Q: How does a small protein grip a surface crowded with arginines, whose side chains end in a positive charge but have greasy stems? That is the problem at this largely helical site on a DUF3718 domain-containing protein from Gammaproteobacteria.

The target sequence is: MKSFILGSLIAATAVAGVSFSQPAKAQNELALSLCTYVQGDDTMRLRKKLRDSRVRMRDVYSGIQCNGQSLLQFAMTNGSNEIGTFMVGRLSVDDLASSGDYQWAQQNGHGGSPIAAAIKERAGL

The starting minibinder, 73 residues long, is: SSEEELEREAAEAEAFLEYADVEFSSDEPTSVDNLRDTIEEFRAENPDAPLSPRARRLLRRLERRLRRLEAQQ

Predicted complex (target, then binder):
Amino acid sequence: MKSFILGSLIAATAVAGVSFSQPAKAQNELALSLCTYVQGDDTMRLRKKLRDSRVRMRDVYSGIQCNGQSLLQFAMTNGSNEIGTFMVGRLSVDDLASSGDYQWAQQNGHGGSPIAAAIKERAGL
Amino acid sequence: SSEEELEREAAEAEAFLEYADVEFSSDEPTSVDNLRDTIEEFRAENPDAPLSPRARRLLRRLERRLRRLEAQQ
Repeated sequence: MKSFILGSLIAATAVAGVSFSQPAKAQNELALSLCTYVQGDDTMRLRKKLRDSRVRMRDVYSGIQCNGQSLLQFAMTNGSNEIGTFMVGRLSVDDLASSGDYQWAQQNGHGGSPIAAAIKERAGL
Repeated sequence: SSEEELEREAAEAEAFLEYADVEFSSDEPTSVDNLRDTIEEFRAENPDAPLSPRARRLLRRLERRLRRLEAQQ
């Protein structure tokens, strides 16, 4: 469903209408790495991966799922509190407030999670 | 060589600081803890890296931002 928009190439003047999407293989490798580091609470490797890939957490967060969960949900599921609170600090306040991750935590037994507390504090929930 | 090593260390330190500067842009509320941890990580990973004038300016900018945020607590 995600759109890497690959439009038909319009040879003459398509430069202004070209969508810039990451290749699917590169996105899969990034997602796999981030999911792996979140599972292991490996904040240092996650930070390095973001730097080496030249992406901000806020720019890739919504496009990555780990076993059908968002990165923060996956962190809560795995008790990965260091990397989870790190990621909360790097996401926009508006995106945290609208992500549904805090509500998910309450509904899925993670209401006592330090990560849920961090989301509530930063997003003003 | 030793000179090549120093150049690589300087480039890595500058890349770290460039990324950090983007991460902590003034357009978003900044977590004090995350900014502090980032500067500490920089120092731990780059303890003696030779810093270009640009890298020094970037580091000073991050440090000033941290001091301002800490003063607001």

A: All structures and effects on binding here are inferred by computation, not observed. At the start, the binder's first helix sets F16 against target R51, Y19 against target L50, R51 and V55, and E23 and F24 against target R90. A loop supplies E28, and the second helix adds N34, T38, E41 and E45. Each design is compared with its parent, the best design so far.

Q: What does Y19F/E28N do, in the first helix and the loop?

A: Predicted affinity falls. Phenylalanine keeps the ring of Y19 but lacks the hydroxyl that can hydrogen-bond to the backbone of target V55. Asparagine cannot form E28's salt bridge with target R58. The model finds no reliable placement for the binder, and either mutation could be responsible.

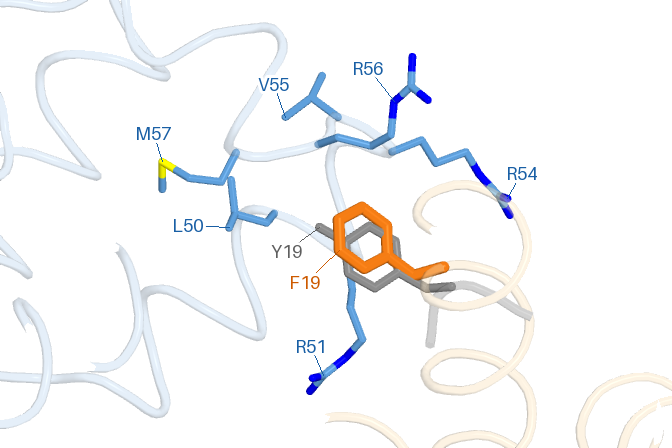
Y19F near target L50, R51 and V55, with the old side chain gray, the new one orange and the target's residues blue. In every panel, a dashed line is a polar contact in that particular model; the text counts only contacts that most of the models share.

Q: And Y19N alone?

A: This is a predicted loss, with the binding geometry uncertain. Asparagine can hydrogen-bond but is much shorter than tyrosine, so it probably cannot replace the ring's contact with target L50, R51 and V55.

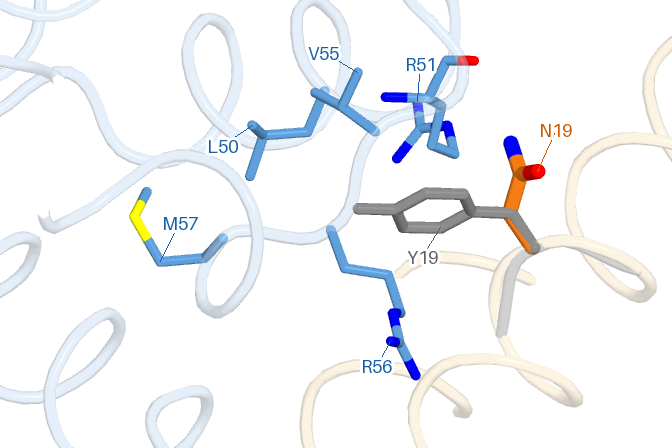
Y19N laid onto the parent's pose, beside target L50, R51 and V55.

Q: What about E12W/E41D, one mutation in each helix?

A: The predicted effect is negative. E12 has no lasting contact with the target, whereas E41 forms salt bridges with target R47 and R51. Aspartate keeps the charge with less reach, which may matter, but without a dependable structure the new tryptophan cannot be ruled out.

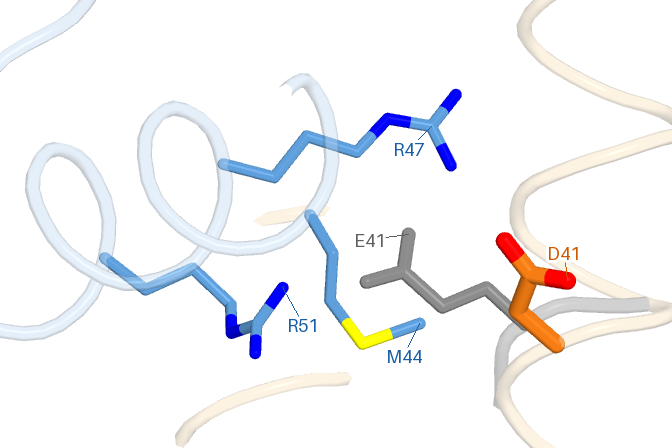
E41D laid onto the parent's pose, near target M44, R47 and R51.

Q: How does V22W/P29E/N34Q fare?

A: Predicted affinity rises. In the first helix, V22 only grazes target R56, while W22 lies against target R54, V55 and R56, and its broad ring suits arginine stems. In the second helix, N34 rests on target G89, while the longer Q34 hydrogen-bonds to target R58 and leans on R90. Loop position 29 trades a faint contact with target R122 for one with R58. The credit cannot be divided, and all three mutations enter the new parent.

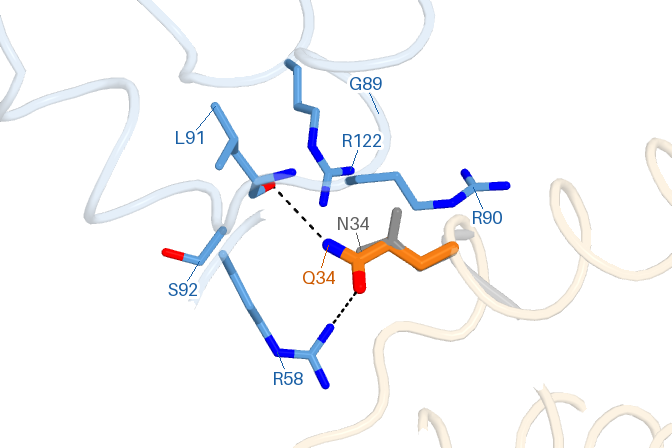
N34Q, with the old binder laid onto the new pose, near target R58, G89 and R90.

Q: What happens with Y19E/E41Q?

A: Predicted affinity falls sharply, and no trustworthy complex emerges. Glutamate offers the arginines a charge but removes the ring that covers target L50 and V55. Glutamine gives up E41's salt bridges, which in this parent go to target R47 and R90.

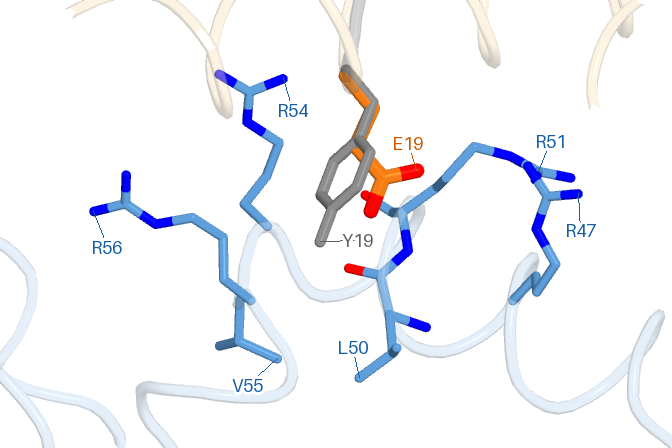
Y19E laid onto the parent's pose, among target L50, R51 and V55.

Q: And E23Y/D37L/E45D?

A: The model makes this design much less likely to bind. In the parent, E23 lies against target R56 with a hydrogen bond through the backbone, D37 skims target R90, and E45 pairs with target R47. Removing two acids and shortening another may weaken attraction to this positive surface, though the new arrangement is unresolved.

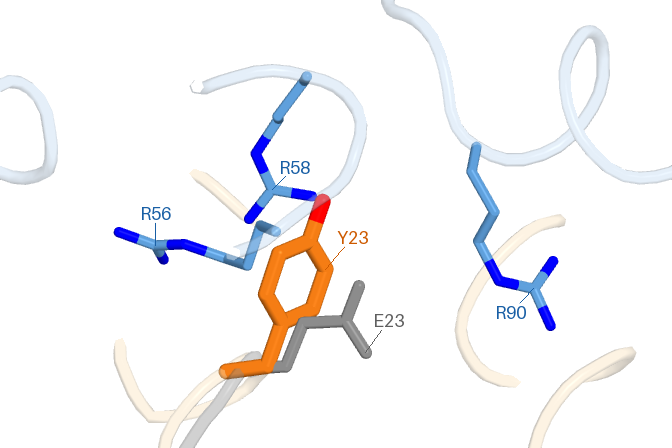
E23Y laid onto the parent's pose, near target R56, R58 and R90.

Q: What comes of Y19Q/W22Y/E41F?

A: A large predicted loss. The ring at 19 disappears, the one facing target R54, V55 and R56 shrinks, and phenylalanine cannot make E41's salt bridges, even with target F86 nearby as a possible partner. The binder has no clear placement, so these costs cannot be separated.

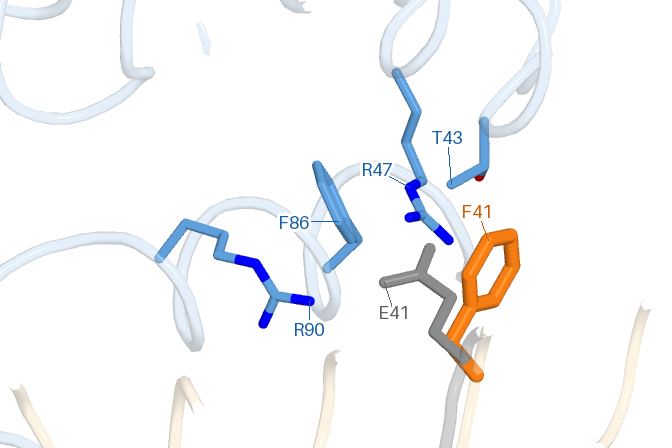
E41F laid onto the parent's pose, near target R47, F86 and R90.

Q: How about F16L/E29S/E41K?

A: The predicted effect is strongly negative. Leucine replaces the ring against target R51, and serine removes an acid that only brushes target R58. Lysine puts a positive charge where E41 pairs with target R47 and R90. Repulsion is plausible, but no credible structure shows it.

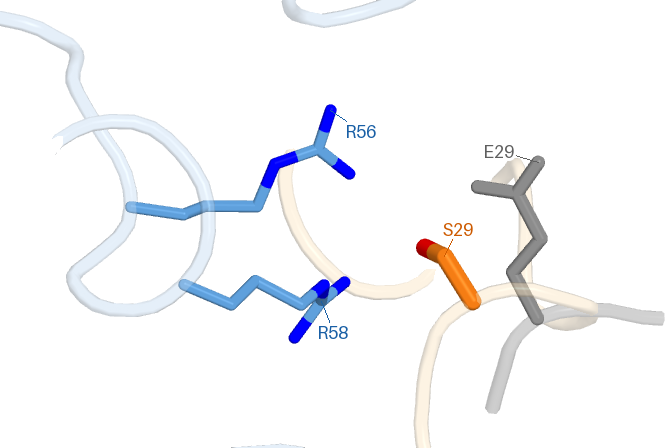
E29S laid onto the parent's pose, near target R56 and R58.

Q: What does Q34K/D37E do in the second helix?

A: Predicted affinity is essentially unchanged. K34 gives up glutamine's contacts with target R58 and R90 and sits near the like charge of target R122. E37 touches target R90 as lightly as D37 does. A new salt bridge between binder E12 and target K48 may offset the cost. The parent stays.

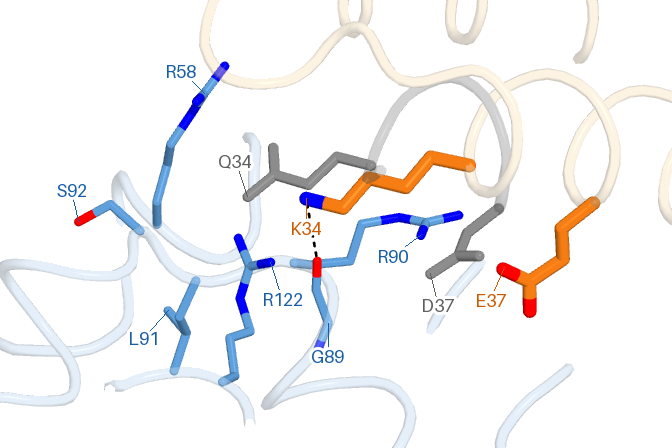
Q34K/D37E near target R58, R90 and R122.

Q: And E29P/Q34E?

A: This is a predicted gain. E34 is about the size of glutamine, but its charge allows a salt bridge with target R90, and it lies against both G89 and R90. The restored P29 just brushes target R122. The binder also shifts, bringing E23 against target R90 and E28 against target S92. The salt bridge is a likely contributor, though proline may help shape the loop. The new parent is the start plus V22W/N34E.

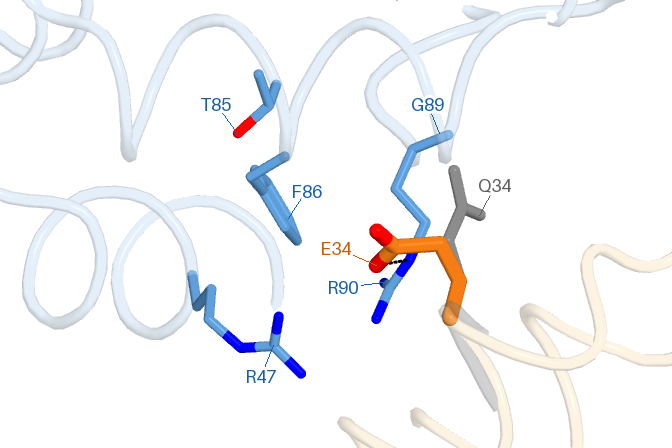
Q34E, with the old binder laid onto the new pose, near target F86, G89 and R90.

Q: What is the effect of Y19N/W22D?

A: Predicted affinity drops steeply. Both rings covering the target's stretch from L50 to R56 become short polar groups, and the model cannot settle on a complex. An acid at 22 apparently does not make up for the lost aromatic surface.

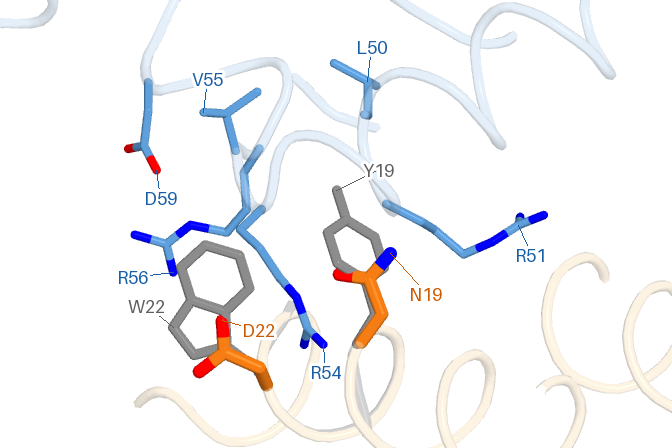
Y19N/W22D laid onto the parent's pose, beside target L50, R51, R54, V55 and R56.

Q: What about F16L/A49V?

A: The predicted loss is large. F16 rests against target R51, while L16 only grazes R47 and R51. Loop position 49 has no persistent target contact in either form. The binder shifts: Y19 leaves target V55 and E23 leaves target R90, despite new salt bridges from E34 to target R58 and from E41 to R90. The flat ring at 16 may help seat the first helix, although A49V could act indirectly.

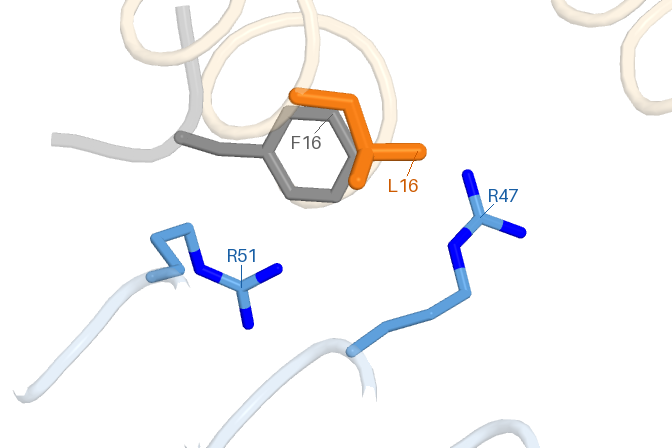
F16L beside target R47 and R51.

Q: How does F24L/E34D/E41Q compare?

A: The predicted effect is neutral. L24, like F24, has only slight contact with target R90, and D34 keeps the salt bridge to it. Q41 still lies against target R47 but loses the salt bridges to R47 and R51. Binder D37 now pairs with R47, which suggests that neighboring acids can cover for each other. The parent stays.

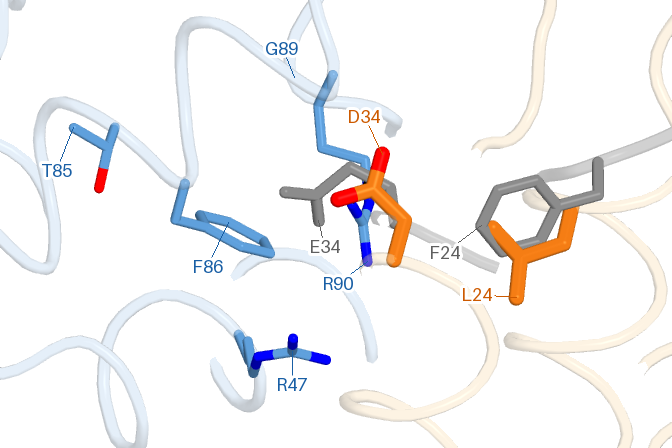
E34D and F24L near target F86, G89 and R90.

Q: And Y19Q/E23A?

A: By the model, binding is far less likely, and the geometry is uncertain. Glutamine removes the ring at 19. Alanine can still offer a backbone hydrogen bond to target R58, but lacks E23's reach to target R56 and its salt bridge with R90.

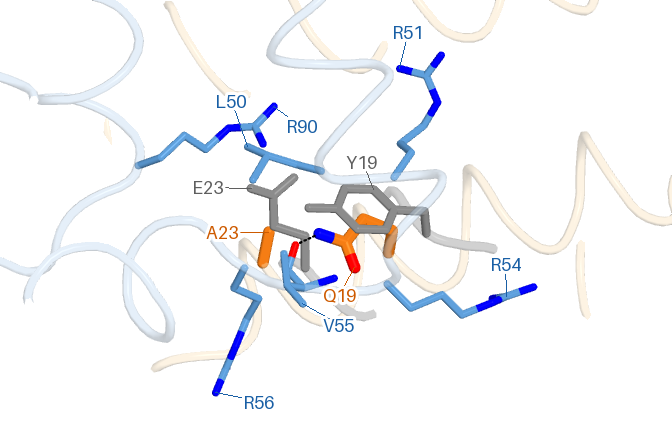
Y19Q/E23A near target L50, R51, V55, R56 and R90.

Q: What does E28S/S31L do in the loop?

A: Predicted affinity falls. E28 lies against target S92 and hydrogen-bonds to the backbone of V93, while S31 skims target G89 and R122. Neither replacement keeps a steady contact. Binder E34 trades its salt bridge with target R90 for one with R122, E23 stops lying against R90, and E41 loses its pairing with target R51. The loop therefore seems to influence how both helices sit.

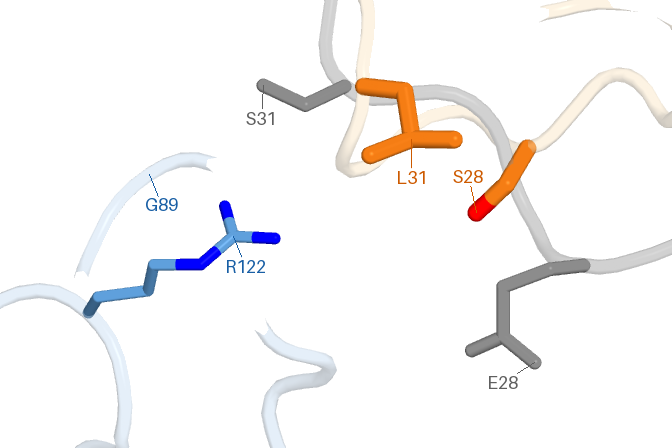
E28S/S31L, with the old binder laid onto the new pose, near target G89 and R122.

Q: And S31D alone?

A: Predicted affinity rises sharply. D31 rests against target G89, which serine only grazes, and binder E23 gains a salt bridge with target R58. D31 makes no salt bridge itself, so the contacts only partly explain so large a gain. Added negative charge near the arginines, or a steadier loop, may contribute. S31D joins the parent.

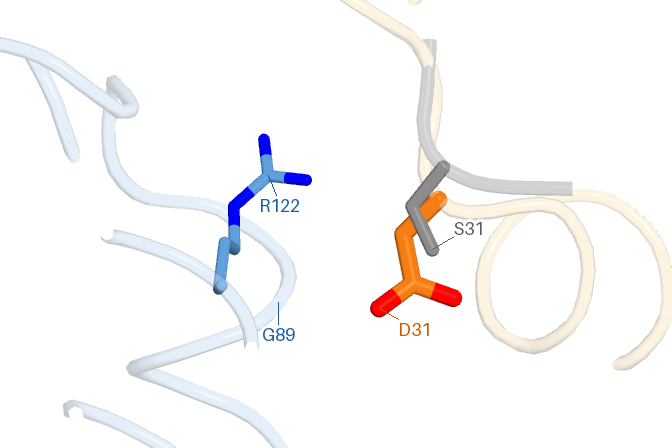
S31D beside target G89 and R122.

Q: What happens with E34K/E41D/E45I along the second helix?

A: There is a large predicted loss. In the parent, E34 pairs with target R47 and R90, E41 with R47 and R51, and E45 with R51. Reversing, shortening and removing these charges together probably dismantles that network, and the binder finds no reliable position.

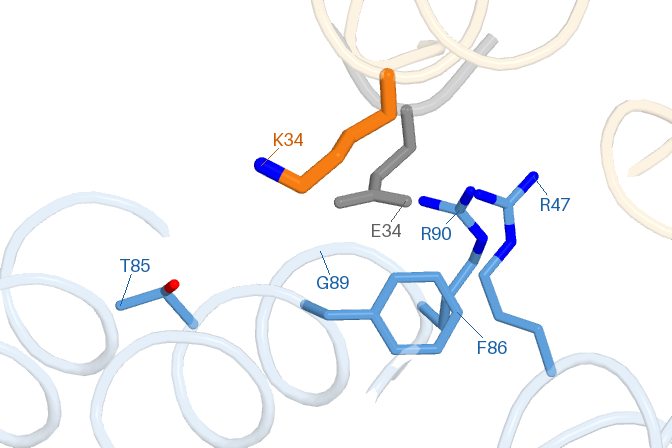
E34K near target R47, F86 and R90.

Q: How does F24D fare?

A: The predicted effect is negative. F24 only brushes target R90, and D24 has no lasting contact. Its neighbor E23 loses its bonds to target R58 and no longer lies against R90. New links from binder S26 to target R56, E28 to R58 and D31 to R122 do not compensate. Since leucine is tolerated in an earlier combination, hydrophobic bulk at 24 may help position E23.

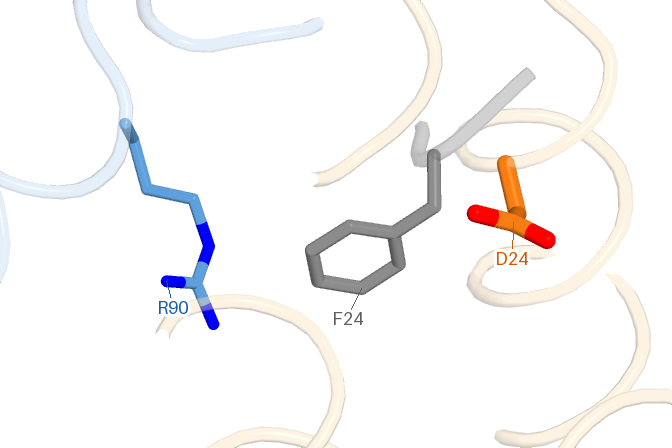
F24D beside target R90.

Q: What about Y19N/W22D/P29E?

A: Predicted affinity falls a long way, and the binder adopts a different pose. N19 hydrogen-bonds to the backbone of target L50 and V55 and still touches L50 and R51. D22 abandons tryptophan's patch at target R54, V55 and R56 to pair with R47 and R90. E29 loses proline's backbone hydrogen bond to target R122. These new polar contacts seem a poor exchange for the two rings.

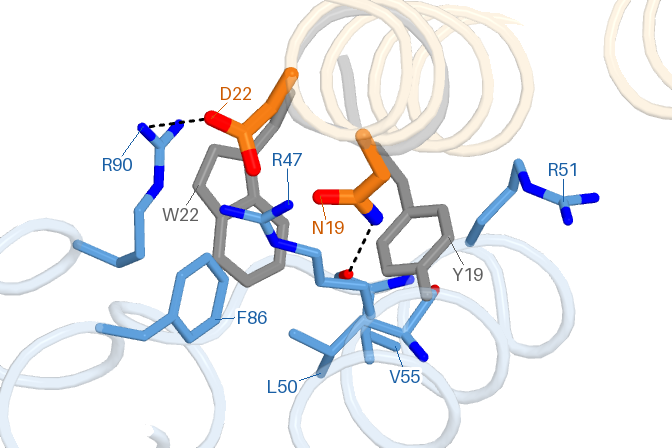
Y19N/W22D, with the old binder laid onto the new pose, near target R47, L50, V55 and R90.

Q: Which design is best overall?

A: The one carrying V22W/S31D/N34E, with a large predicted gain over the start and a confidently modelled interface.

Its sequence is: SSEEELEREAAEAEAFLEYADWEFSSDEPTDVDELRDTIEEFRAENPDAPLSPRARRLLRRLERRLRRLEAQQ

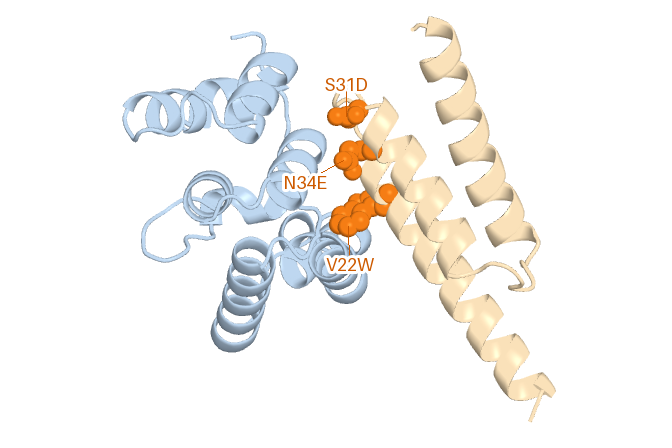
The whole final complex, with the target pale blue, the binder pale orange and the side chains that differ from the start as orange spheres.

Q: What does this target want from a binder?

A: The predictions favor aromatic rings along the first helix: F16 against target R51, and Y19 and W22 over the target's L50 to R56 stretch. Y19 also bonds to the backbone of target V55, and every design replacing it is a predicted loss.

Around those rings, they favor acids: E23 for target R58 and R90, E34 for R47 and R90, and E41 and E45 toward R47 and R51. Binder T38 adds hydrogen bonds to target R47 and R90. Aspartate at 34 and glutamine at 41 are tolerated in one combination. In the loop, the model prefers aspartate at 31, the only gain traced to a single mutation, alongside E28 and P29, which reach target R122.

The predictions argue against trading the rings for small polar groups, or stripping several acids at once. Nor is negative charge favored everywhere: position 24 appears to want a hydrophobic side chain, even with an arginine next to it.